The target here is a Peptidase C51 domain-containing protein from Bacteroidota, and the chain shown may be just one domain of it. Domains of this family are best known as cysteine enzymes that cut bacterial cell-wall peptide links.

Target sequence: MSLLAYGGDTEGNIKKKVVNLYTSQIGVHELTGNNDGPEIEAYLRVCGLPKGHAWCAAFVSWVFDRANIKAIKSAWAPSWFPNKNVIFKNGKSLPEKPSPSQGDVFGIYFLNLKRVGHVGFIDNWNYSKTTVVTVEGNTNAAGSREGDGVLRKYRLKSQIYTVSRWF

The binder sits on a patch built from the target's strand residues T131, Y154, R155 and L156, the loop residues L111, Y127, S128, K129, T130, A142 and G143, and the helix residues S158 and Q159. So the patch mixes greasy surface (L111, L156, the tyrosine rings), small polar groups, exposed loop backbone and positive charge. The structures and the binding outcomes below are all computed; nothing here has been measured.

The binder is a 75-residue minibinder of three helices, rich in glutamate.

Starting design: QNESEEFMSEEEYEELKQEAYENYEEKAEHLREEAEILGMSDEEVEEILEEMREKYEAELEEFEEEYEEMMRAAQ

Co-folded model of the target and the binder:
């Protein structure tokens, strides 16, 4: 691991590594639509899980593991939002916390589960007043049969329940 | 920064609007179910549903205006 060895420890270098890692995965798709395929299985393996599990949080785990960030290794979406890491919740930045930014982890609340049910990366929080850009695993695009992938998406800020920062 | 780095396609625009509508409908249906469990009056429920609809419509209108401005700037 020569030039790509983790040589810079500044916040900017860590951010670039995180962004490069999740961007490099855009276009990854499940092999058969059953939470499978070599890339998805590698994400789940970071969390100690076999293929066939929901993998949006495993994708986040994989990115941070590859970036050598000391974070949790969990495929359980709620685990990514402990109070100490949360900077935004219920439509508002928390007092004395920074606004969300590129490389932060977002969560979507699922009413039917009564918990955070989906996670991904904020790629551009300030795309517009109403809209953010994300990069997410285990998600769909318009016209997709099923079989989820790693996609860059536009979302309304109102859909973002919470954001946490890990670096 | 927003306008110069990337542009939402018409397909992505329509998908976002469809997802916003579906999210709003899901929240409204959830409210009706919870209201029945809690014994809320029809009037209370209807006022909350109207407020939800107004917020959804205002947000969508703002988003649509942003998209239209982006399209004009790209001409």
């Amino acid at each position: 691991m020569s030039l790509l060895a983790y040589g810079g420890d500044t916040e900017g270098n860590i951010k670039k590594k995180v962004v490069n890692l999740y961007t490099s995965q855009i276009g990854v798709h499940e092999l058969t639509g059953n939470n499978d395929g070599p890339e998805i299985e590698a994400y789940l393996r970071v969390c100690g899980l076999p293929k066939g599990h929901a993998w949006c949080a495993a994708f986040v785990s994989w990115v941070f593991d590859r970036a050598n960030i000391k974070a949790i290794k969990s495929a359980w979406a709620p685990s990514w939002f402990p109070n100490k890491n949360v900077i935004f919740k219920n439509g508002k930045s928390l007092p004395e916390k920074p606004s969300p930014s590129q490389g932060d982890v977002f969560g979507i609340y699922f009413l039917n589960l009564k918990r955070v049910g989906h996670v991904g990366f904020i790629d551009n929080w300030n795309y517009s007043k109403t809209t953010v850009v994300t990069v997410e695993g285990n998600t769909n695009a318009a016209g997709s049969r099923e079989g989820d992938g790693v996609l860059r998406k536009y979302r309304l800020k109102s859909q973002i329940y919470t954001v946490s920062r890990w670096f | 920064q927003n306008e110069s780095e990337e542009f939402m396609s018409e397909e992505e625009y329509e998908e976002l609007k469809q997802e916003a509508y579906e999210n709003y409908e899901e929240k409204a249906e959830h409210l009706r179910e919870e209201a029945e469990i809690l014994g809320m009056s029809d009037e209370e429920v209807e006022e909350i549903l109207e407020e939800m609809r107004e917020k959804y419509e205002a947000e969508l209108e703002e988003f649509e205006e942003e998209y239209e401005e982006m399209m004009r700037a790209a001409q």

In its model, helix 2 lies along the target's strands, with binder L16 against Y154, R155 and L156. Helix 3 brings F63 to T130 and L156, E59 to L156 and S158, and E66 to the 128–130 loop. Binder E6, on helix 1, pairs with target R152. Each step below changes two residues of the best design so far, which I call the reference.

Step 1 makes the changes A20V/E59D. The pair is predicted to diminish binding, so the starting design remains the reference. A20 is on helix 2 and only grazes target L156; V20 gains real contact there. E59, on helix 3, rests against L156 and hydrogen-bonds to S158, and the shorter D59 keeps the hydrogen bond but loses L156. The whole pose also shifts, and binder L16 loses its contact with L156. Probably the extra grease at 20 doesn't repay these losses, but the two changes can't be separated.

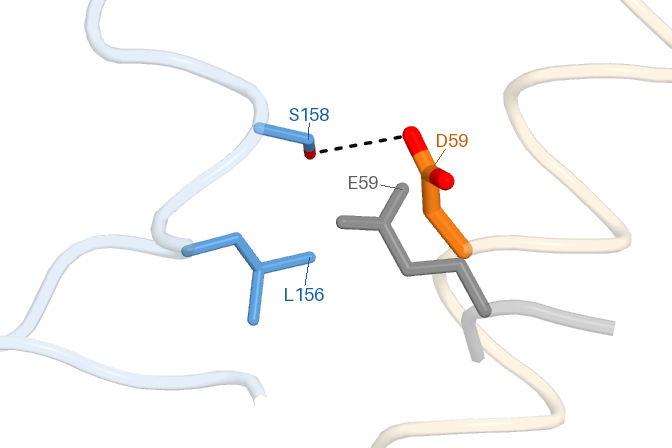
Close-up of E59D with target residues L156 and S158; the old side chain is gray, the new one orange and the target blue. Each close-up shows one of several predicted models, with close polar atoms joined by dashes; the discussion ignores those that don't recur across predictions.

Step 2 makes the changes E62D/F63L, both on helix 3. Predicted binding is stronger, and this design becomes the reference. E62 leans on target T130, whereas D62 reaches K129 and forms a salt bridge with it. F63 sits against T130 and L156; L63 is smaller and touches T130, T131 and L156 only lightly. Pairing an acid with a lysine is sound chemistry, so the new salt bridge is a likely contributor, though F63L came with it and neither change is tested alone.

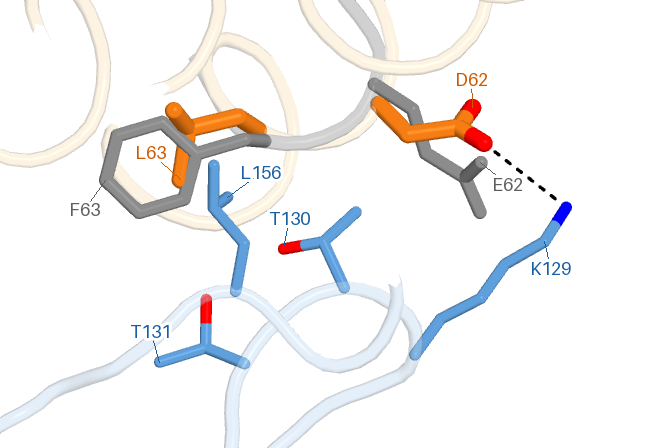
Close-up of F63L and E62D with target residues K129, T130, T131 and L156.

Step 3 makes the changes Q18R/N23Q on helix 2. The result is a better predicted binder, and it is the new reference. Q18 has no lasting contact with the target, and R18 merely brushes A142. N23 lightly touches L156 and Q159; the longer Q23 hydrogen-bonds to S158 and rests against Q159. A polar, longer side chain suits these polar target residues, so position 23 looks like the more likely source of the gain.

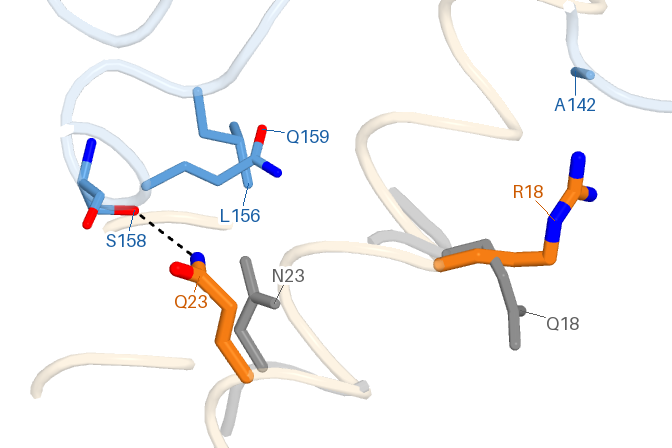
Close-up of N23Q and Q18R with target residues A142, L156, S158 and Q159.

Step 4 makes the changes A20L/E59M. Predicted affinity is lower, and the reference stands. L20 presses on target L156, as V20 did in step 1. M59 gives up E59's hydrogen bond to S158 and its contact with L156, keeping only faint touches on T130 and S158. Binder Q23 picks up a hydrogen bond to S158 through its own backbone, which evidently isn't enough. Losing a polar partner for S158 may be the cost, but A20L could share the blame.

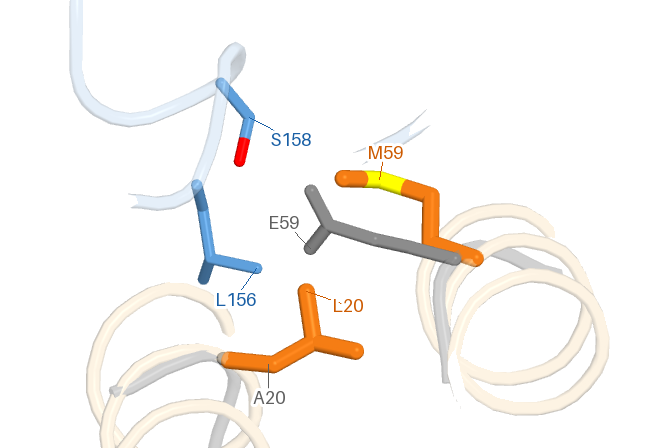
Close-up of E59M and A20L with target residues L156 and S158.

Step 5 makes the changes E11T/Q23L on helix 2. Together they are expected to hurt binding, so the reference is kept. E11 rests against target A142, and T11 has no lasting contact. Q23 loses its hydrogen bond to S158 on becoming leucine, though L23 still lies against Q159. Leucine can't hydrogen-bond through its side chain, which makes it a poor match for S158; still, the pair leaves the two effects mixed.

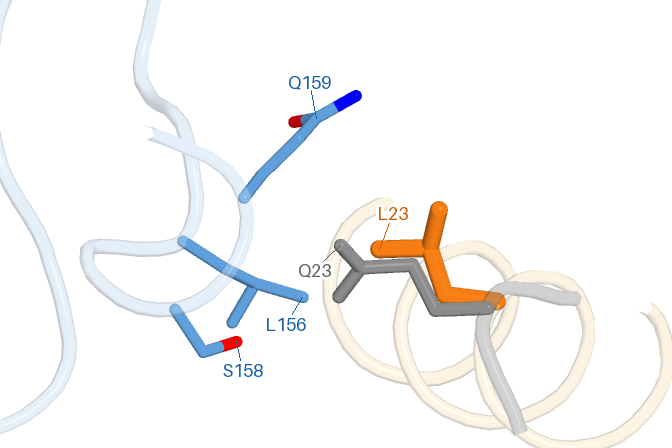
Close-up of Q23L with target residues L156, S158 and Q159.

Step 6 makes the changes E11Q/E19D, again on helix 2. Predicted binding is about the same, and the reference doesn't move. Q11 only skims A142, where E11 sat firmly. E19 lies against target L156 and Q159 and hydrogen-bonds to Q159; the shorter D19 just grazes both. Contacts are lost with no visible penalty, which suggests that neither is worth much in the model.

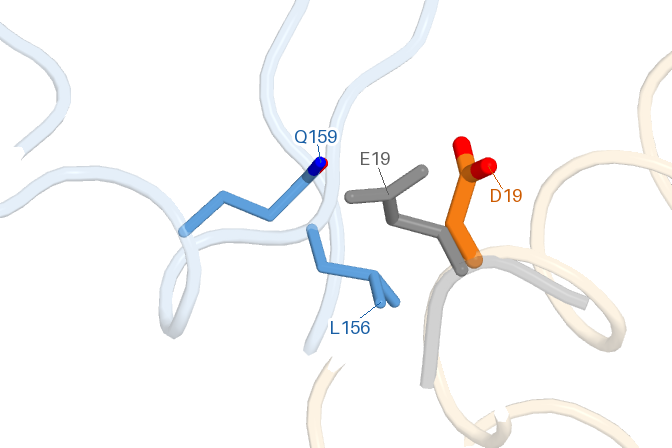
Close-up of E19D with target residues L156 and Q159.

Step 7 makes the changes E15W/E59L. This is a poorer predicted binder, and the reference holds. W15, on helix 2, covers target A142 and G143, a little more than E15 did. L59 keeps the contact with L156 and adds T130, but has no hydrogen bond to S158. Greasy contact at 59 thus seems a weak substitute for glutamate's mix of reach and polarity, unless the bulky W15 is what does the harm.

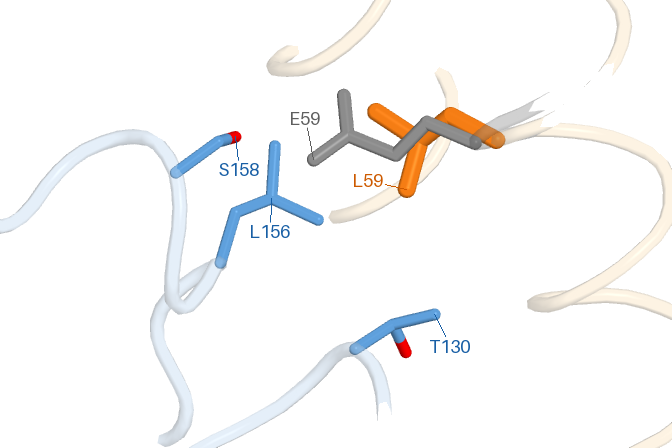
Close-up of E59L with target residues T130, L156 and S158.

Step 8 makes the changes E3N/E19Q. Predicted affinity is essentially unchanged, and the reference stays. E3, on helix 1, has no lasting contact, while N3 lightly touches target N126 and Y127. Q19 keeps the hydrogen bond to Q159 and its contact there, but loses L156. Glutamine is as long as glutamate and also polar, which fits its ability to go on serving Q159.

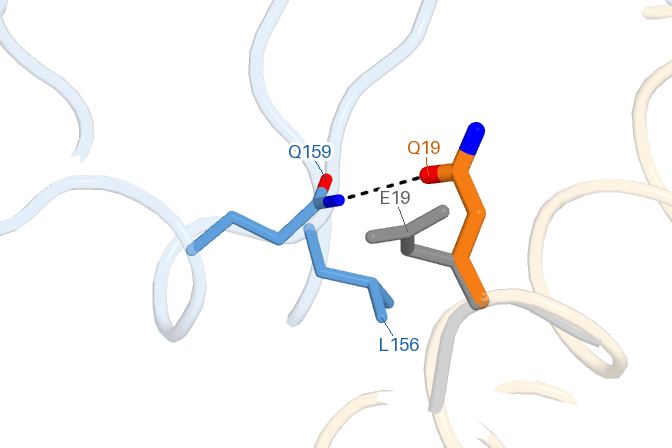
Close-up of E19Q with target residues L156 and Q159.

Step 9 makes the changes E15N/E19Q. No real difference in binding is predicted, so the reference carries on. N15 is shorter than E15 and only skims target A142. Q19 again holds its hydrogen bond to Q159. The negative charges at 15 and 19 therefore look dispensable, at least in this pairing.

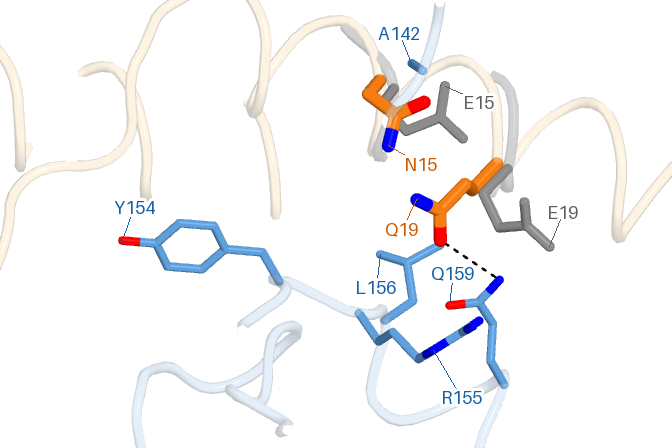
Close-up of E19Q and E15N with target residues A142, Y154, R155, L156 and Q159.

Step 10 makes the changes E19D/E66K. The pair is predicted to diminish binding greatly, and the reference is retained. E66, on helix 3, hydrogen-bonds to S128 and T130, and also to the backbone of K129 and T130. K66 loses all of that, bonding to the backbone of Y127 instead, and the pose shifts. E19D was already harmless beside E11Q in step 6, so suspicion falls on E66K: a lysine here puts positive charge near target K129.

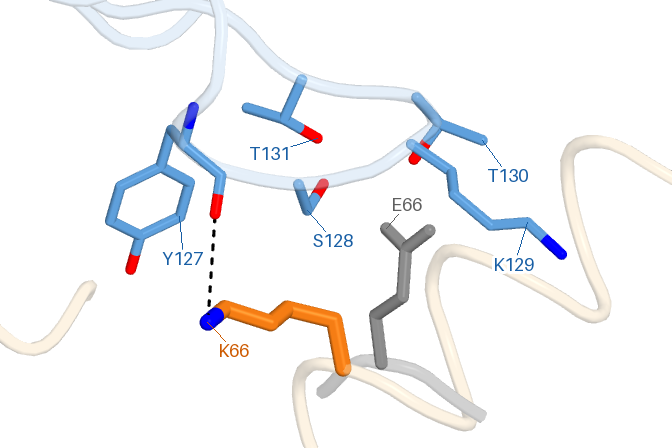
Close-up of E66K with target residues Y127, S128, K129, T130 and T131.

Step 11 makes the changes F7H/K27V. Predicted binding is far weaker, and the reference remains. F7 is in the loop between helices 1 and 2 and lightly touches target Y127 and Y154; H7 does the same. K27, on helix 2, grazes L111, and so does V27. The contacts simply don't explain a drop this large, nor do they say which change causes it.

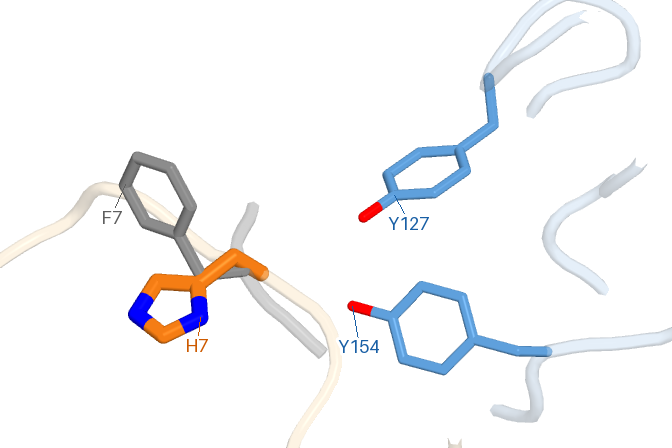
Close-up of F7H with target residues Y127 and Y154.

Step 12 makes the changes E11D/E12S on helix 2. Predicted binding is level with the reference, which stays in place. D11 is too short to hold the contact with target A142. S12 still rests against Y154, as E12 did. As in step 6, losing the touch on A142 from position 11 appears affordable.

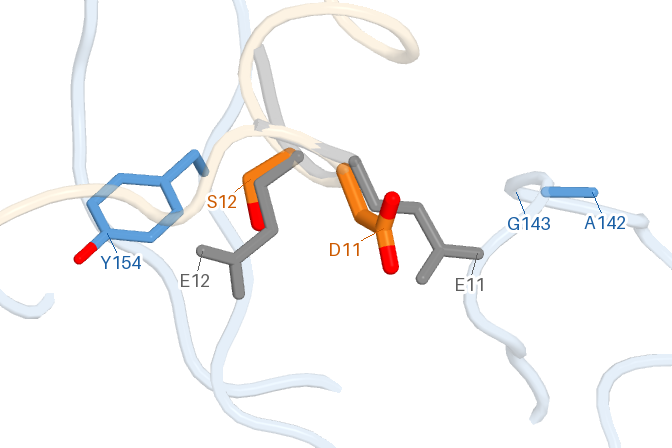
Close-up of E12S and E11D with target residues A142, G143 and Y154.

Step 13 makes the changes E5R/R18I. The outcome is predicted to be neutral, and the reference is unchanged. Position 5, on helix 1, has no lasting contact with the target before or after. I18 loses R18's light touch on A142. Elsewhere binder M70 reaches Y127 and L16 reaches T131, without a visible benefit. Arginine at 18 therefore seems to contribute little.

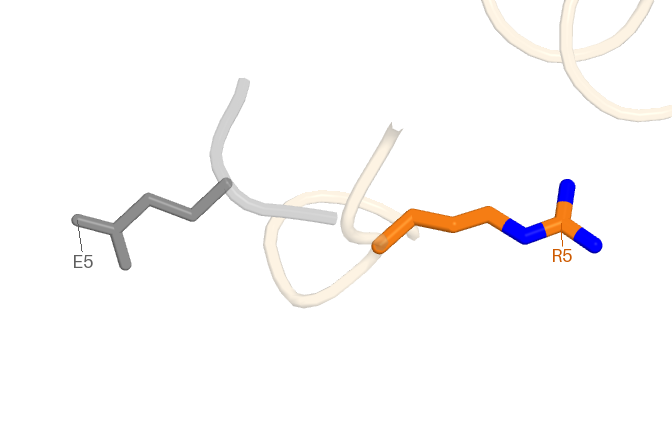
Close-up of E5R, with the old binder laid onto the new pose; no target residue is close enough to be drawn.

Step 14 makes the changes F7L/E19Q. The variant is predicted to bind about as well as the reference, which is kept. L7 touches target Y127 and Y154 as lightly as F7 does, and Q19 keeps its hydrogen bond to Q159. Another greasy side chain seems acceptable at 7, where the histidine of step 11 came with a steep loss.

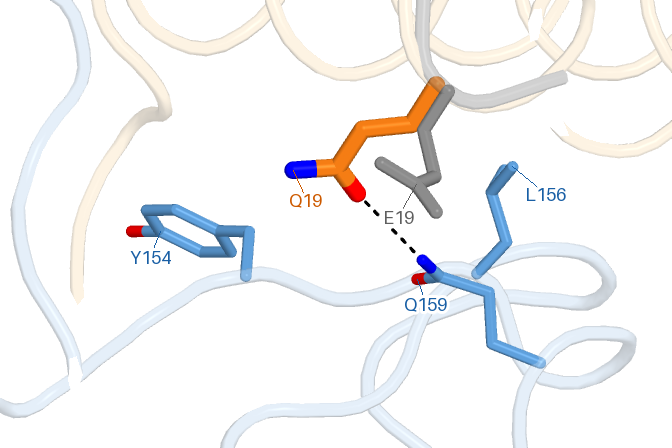
Close-up of E19Q with target residues Y154, L156 and Q159.

Step 15 makes the changes L16Y/L63N. Predicted affinity is much lower, and the reference stands. L16 is the helix 2 residue set against target Y154, R155 and L156, and L63 faces T130, T131 and L156 from helix 3. With both changed, the model can't place the binder reliably, so there are no new contacts to read. A plausible reason is that both changes add polarity where the binder meets L156, but which one matters more is open.

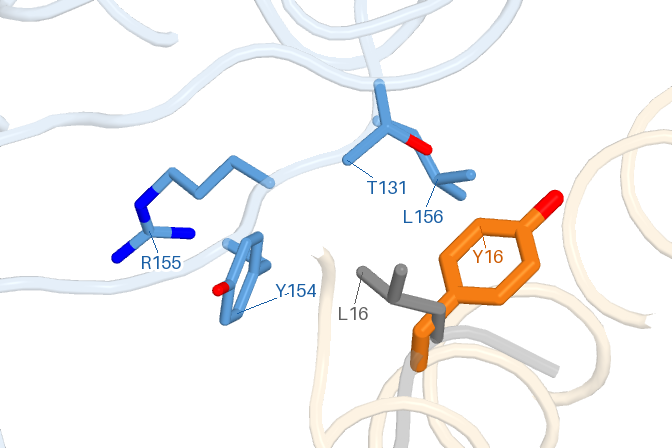
Close-up of L16Y, with the variant laid onto the earlier design's pose, and target residues T131, Y154, R155 and L156.

Step 16 makes the changes E12W/D62E. Predicted binding barely differs, and the reference is not replaced. W12 spreads over target A141, A142, K153 and Y154, far more surface than E12 covers. E62 still rests against K129 and adds T130, but the salt bridge to K129 is gone. A gain from the tryptophan may be offsetting a loss at 62, or both may be small.

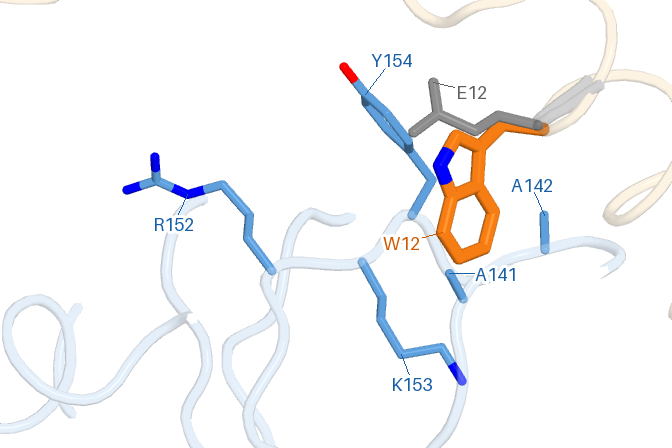
Close-up of E12W with target residues A141, A142, R152, K153 and Y154.

Step 17 makes the changes E11R/E12Y. They are expected to hurt, so the reference is still the design from step 3. R11 has no lasting contact, and Y12 stays against target Y154 much as E12 did. Binder E15 loses its contact with A142. Since position 12 accepted both serine and tryptophan in other pairings, the arginine is the likelier problem, perhaps because it adds positive charge near a target surface that already carries R152 and K153.

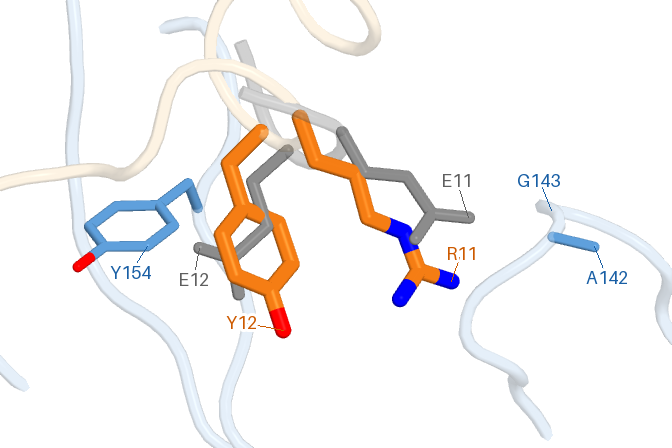
Close-up of E12Y and E11R with target residues A142, G143 and Y154.

The best design overall is therefore the one from step 3, which carries Q18R, N23Q, E62D and F63L. Its predicted affinity is far higher than the starting design's, and its modelled interface is confident.

Final design: QNESEEFMSEEEYEELKREAYEQYEEKAEHLREEAEILGMSDEEVEEILEEMREKYEAELEDLEEEYEEMMRAAQ

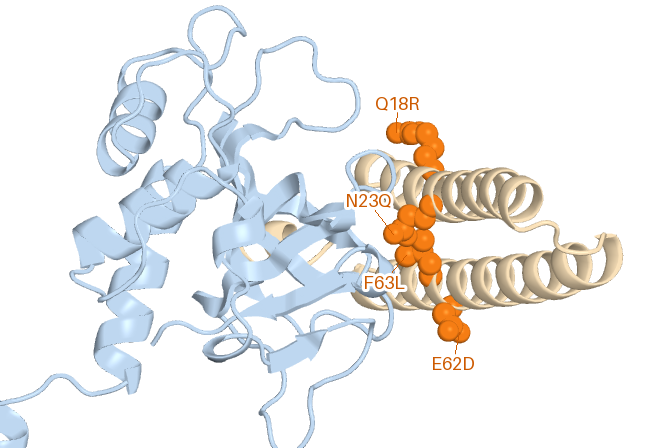
The whole final complex, with the target pale blue, the binder pale orange and the side chains that differ from the start shown as orange spheres.

So what does this target want from a binder? The predictions favor a greasy center with polar, mostly acidic side chains around it. At the center, keep binder positions 16 and 63 nonpolar against Y154, T130 and L156: leucine serves at both, and the polar replacements, tried together, went with a large predicted loss.

On helix 3, position 66 wants glutamate for S128, T130 and the loop backbone, and lysine there is the change to avoid most clearly. Position 59 also favors glutamate, which can touch L156 and hydrogen-bond to S158 at once; aspartate, methionine and leucine all came with weaker predicted binding, though always alongside a second change. Position 62 suits an acid facing K129. Aspartate forms the salt bridge, but going back to glutamate beside E12W cost nothing visible.

On helix 2, position 23 favors glutamine, long and polar enough for S158 and Q159, over leucine. Position 19 is forgiving, with aspartate and glutamine both tolerated. So is position 12, and position 11 accepts glutamine or aspartate, while arginine there is suspect. Filling in position 20 with valine or leucine gained contact with L156 but never came with better predicted binding. In the loop, position 7 takes phenylalanine or leucine, and histidine is a risk that remains unproven because K27V came with it.

The broader lesson is that more contact isn't automatically better. What the predictions reward here is matching: acids toward the lysine, hydrogen-bonding side chains toward S158 and the 128–130 loop, and grease kept for L156 and its neighbors.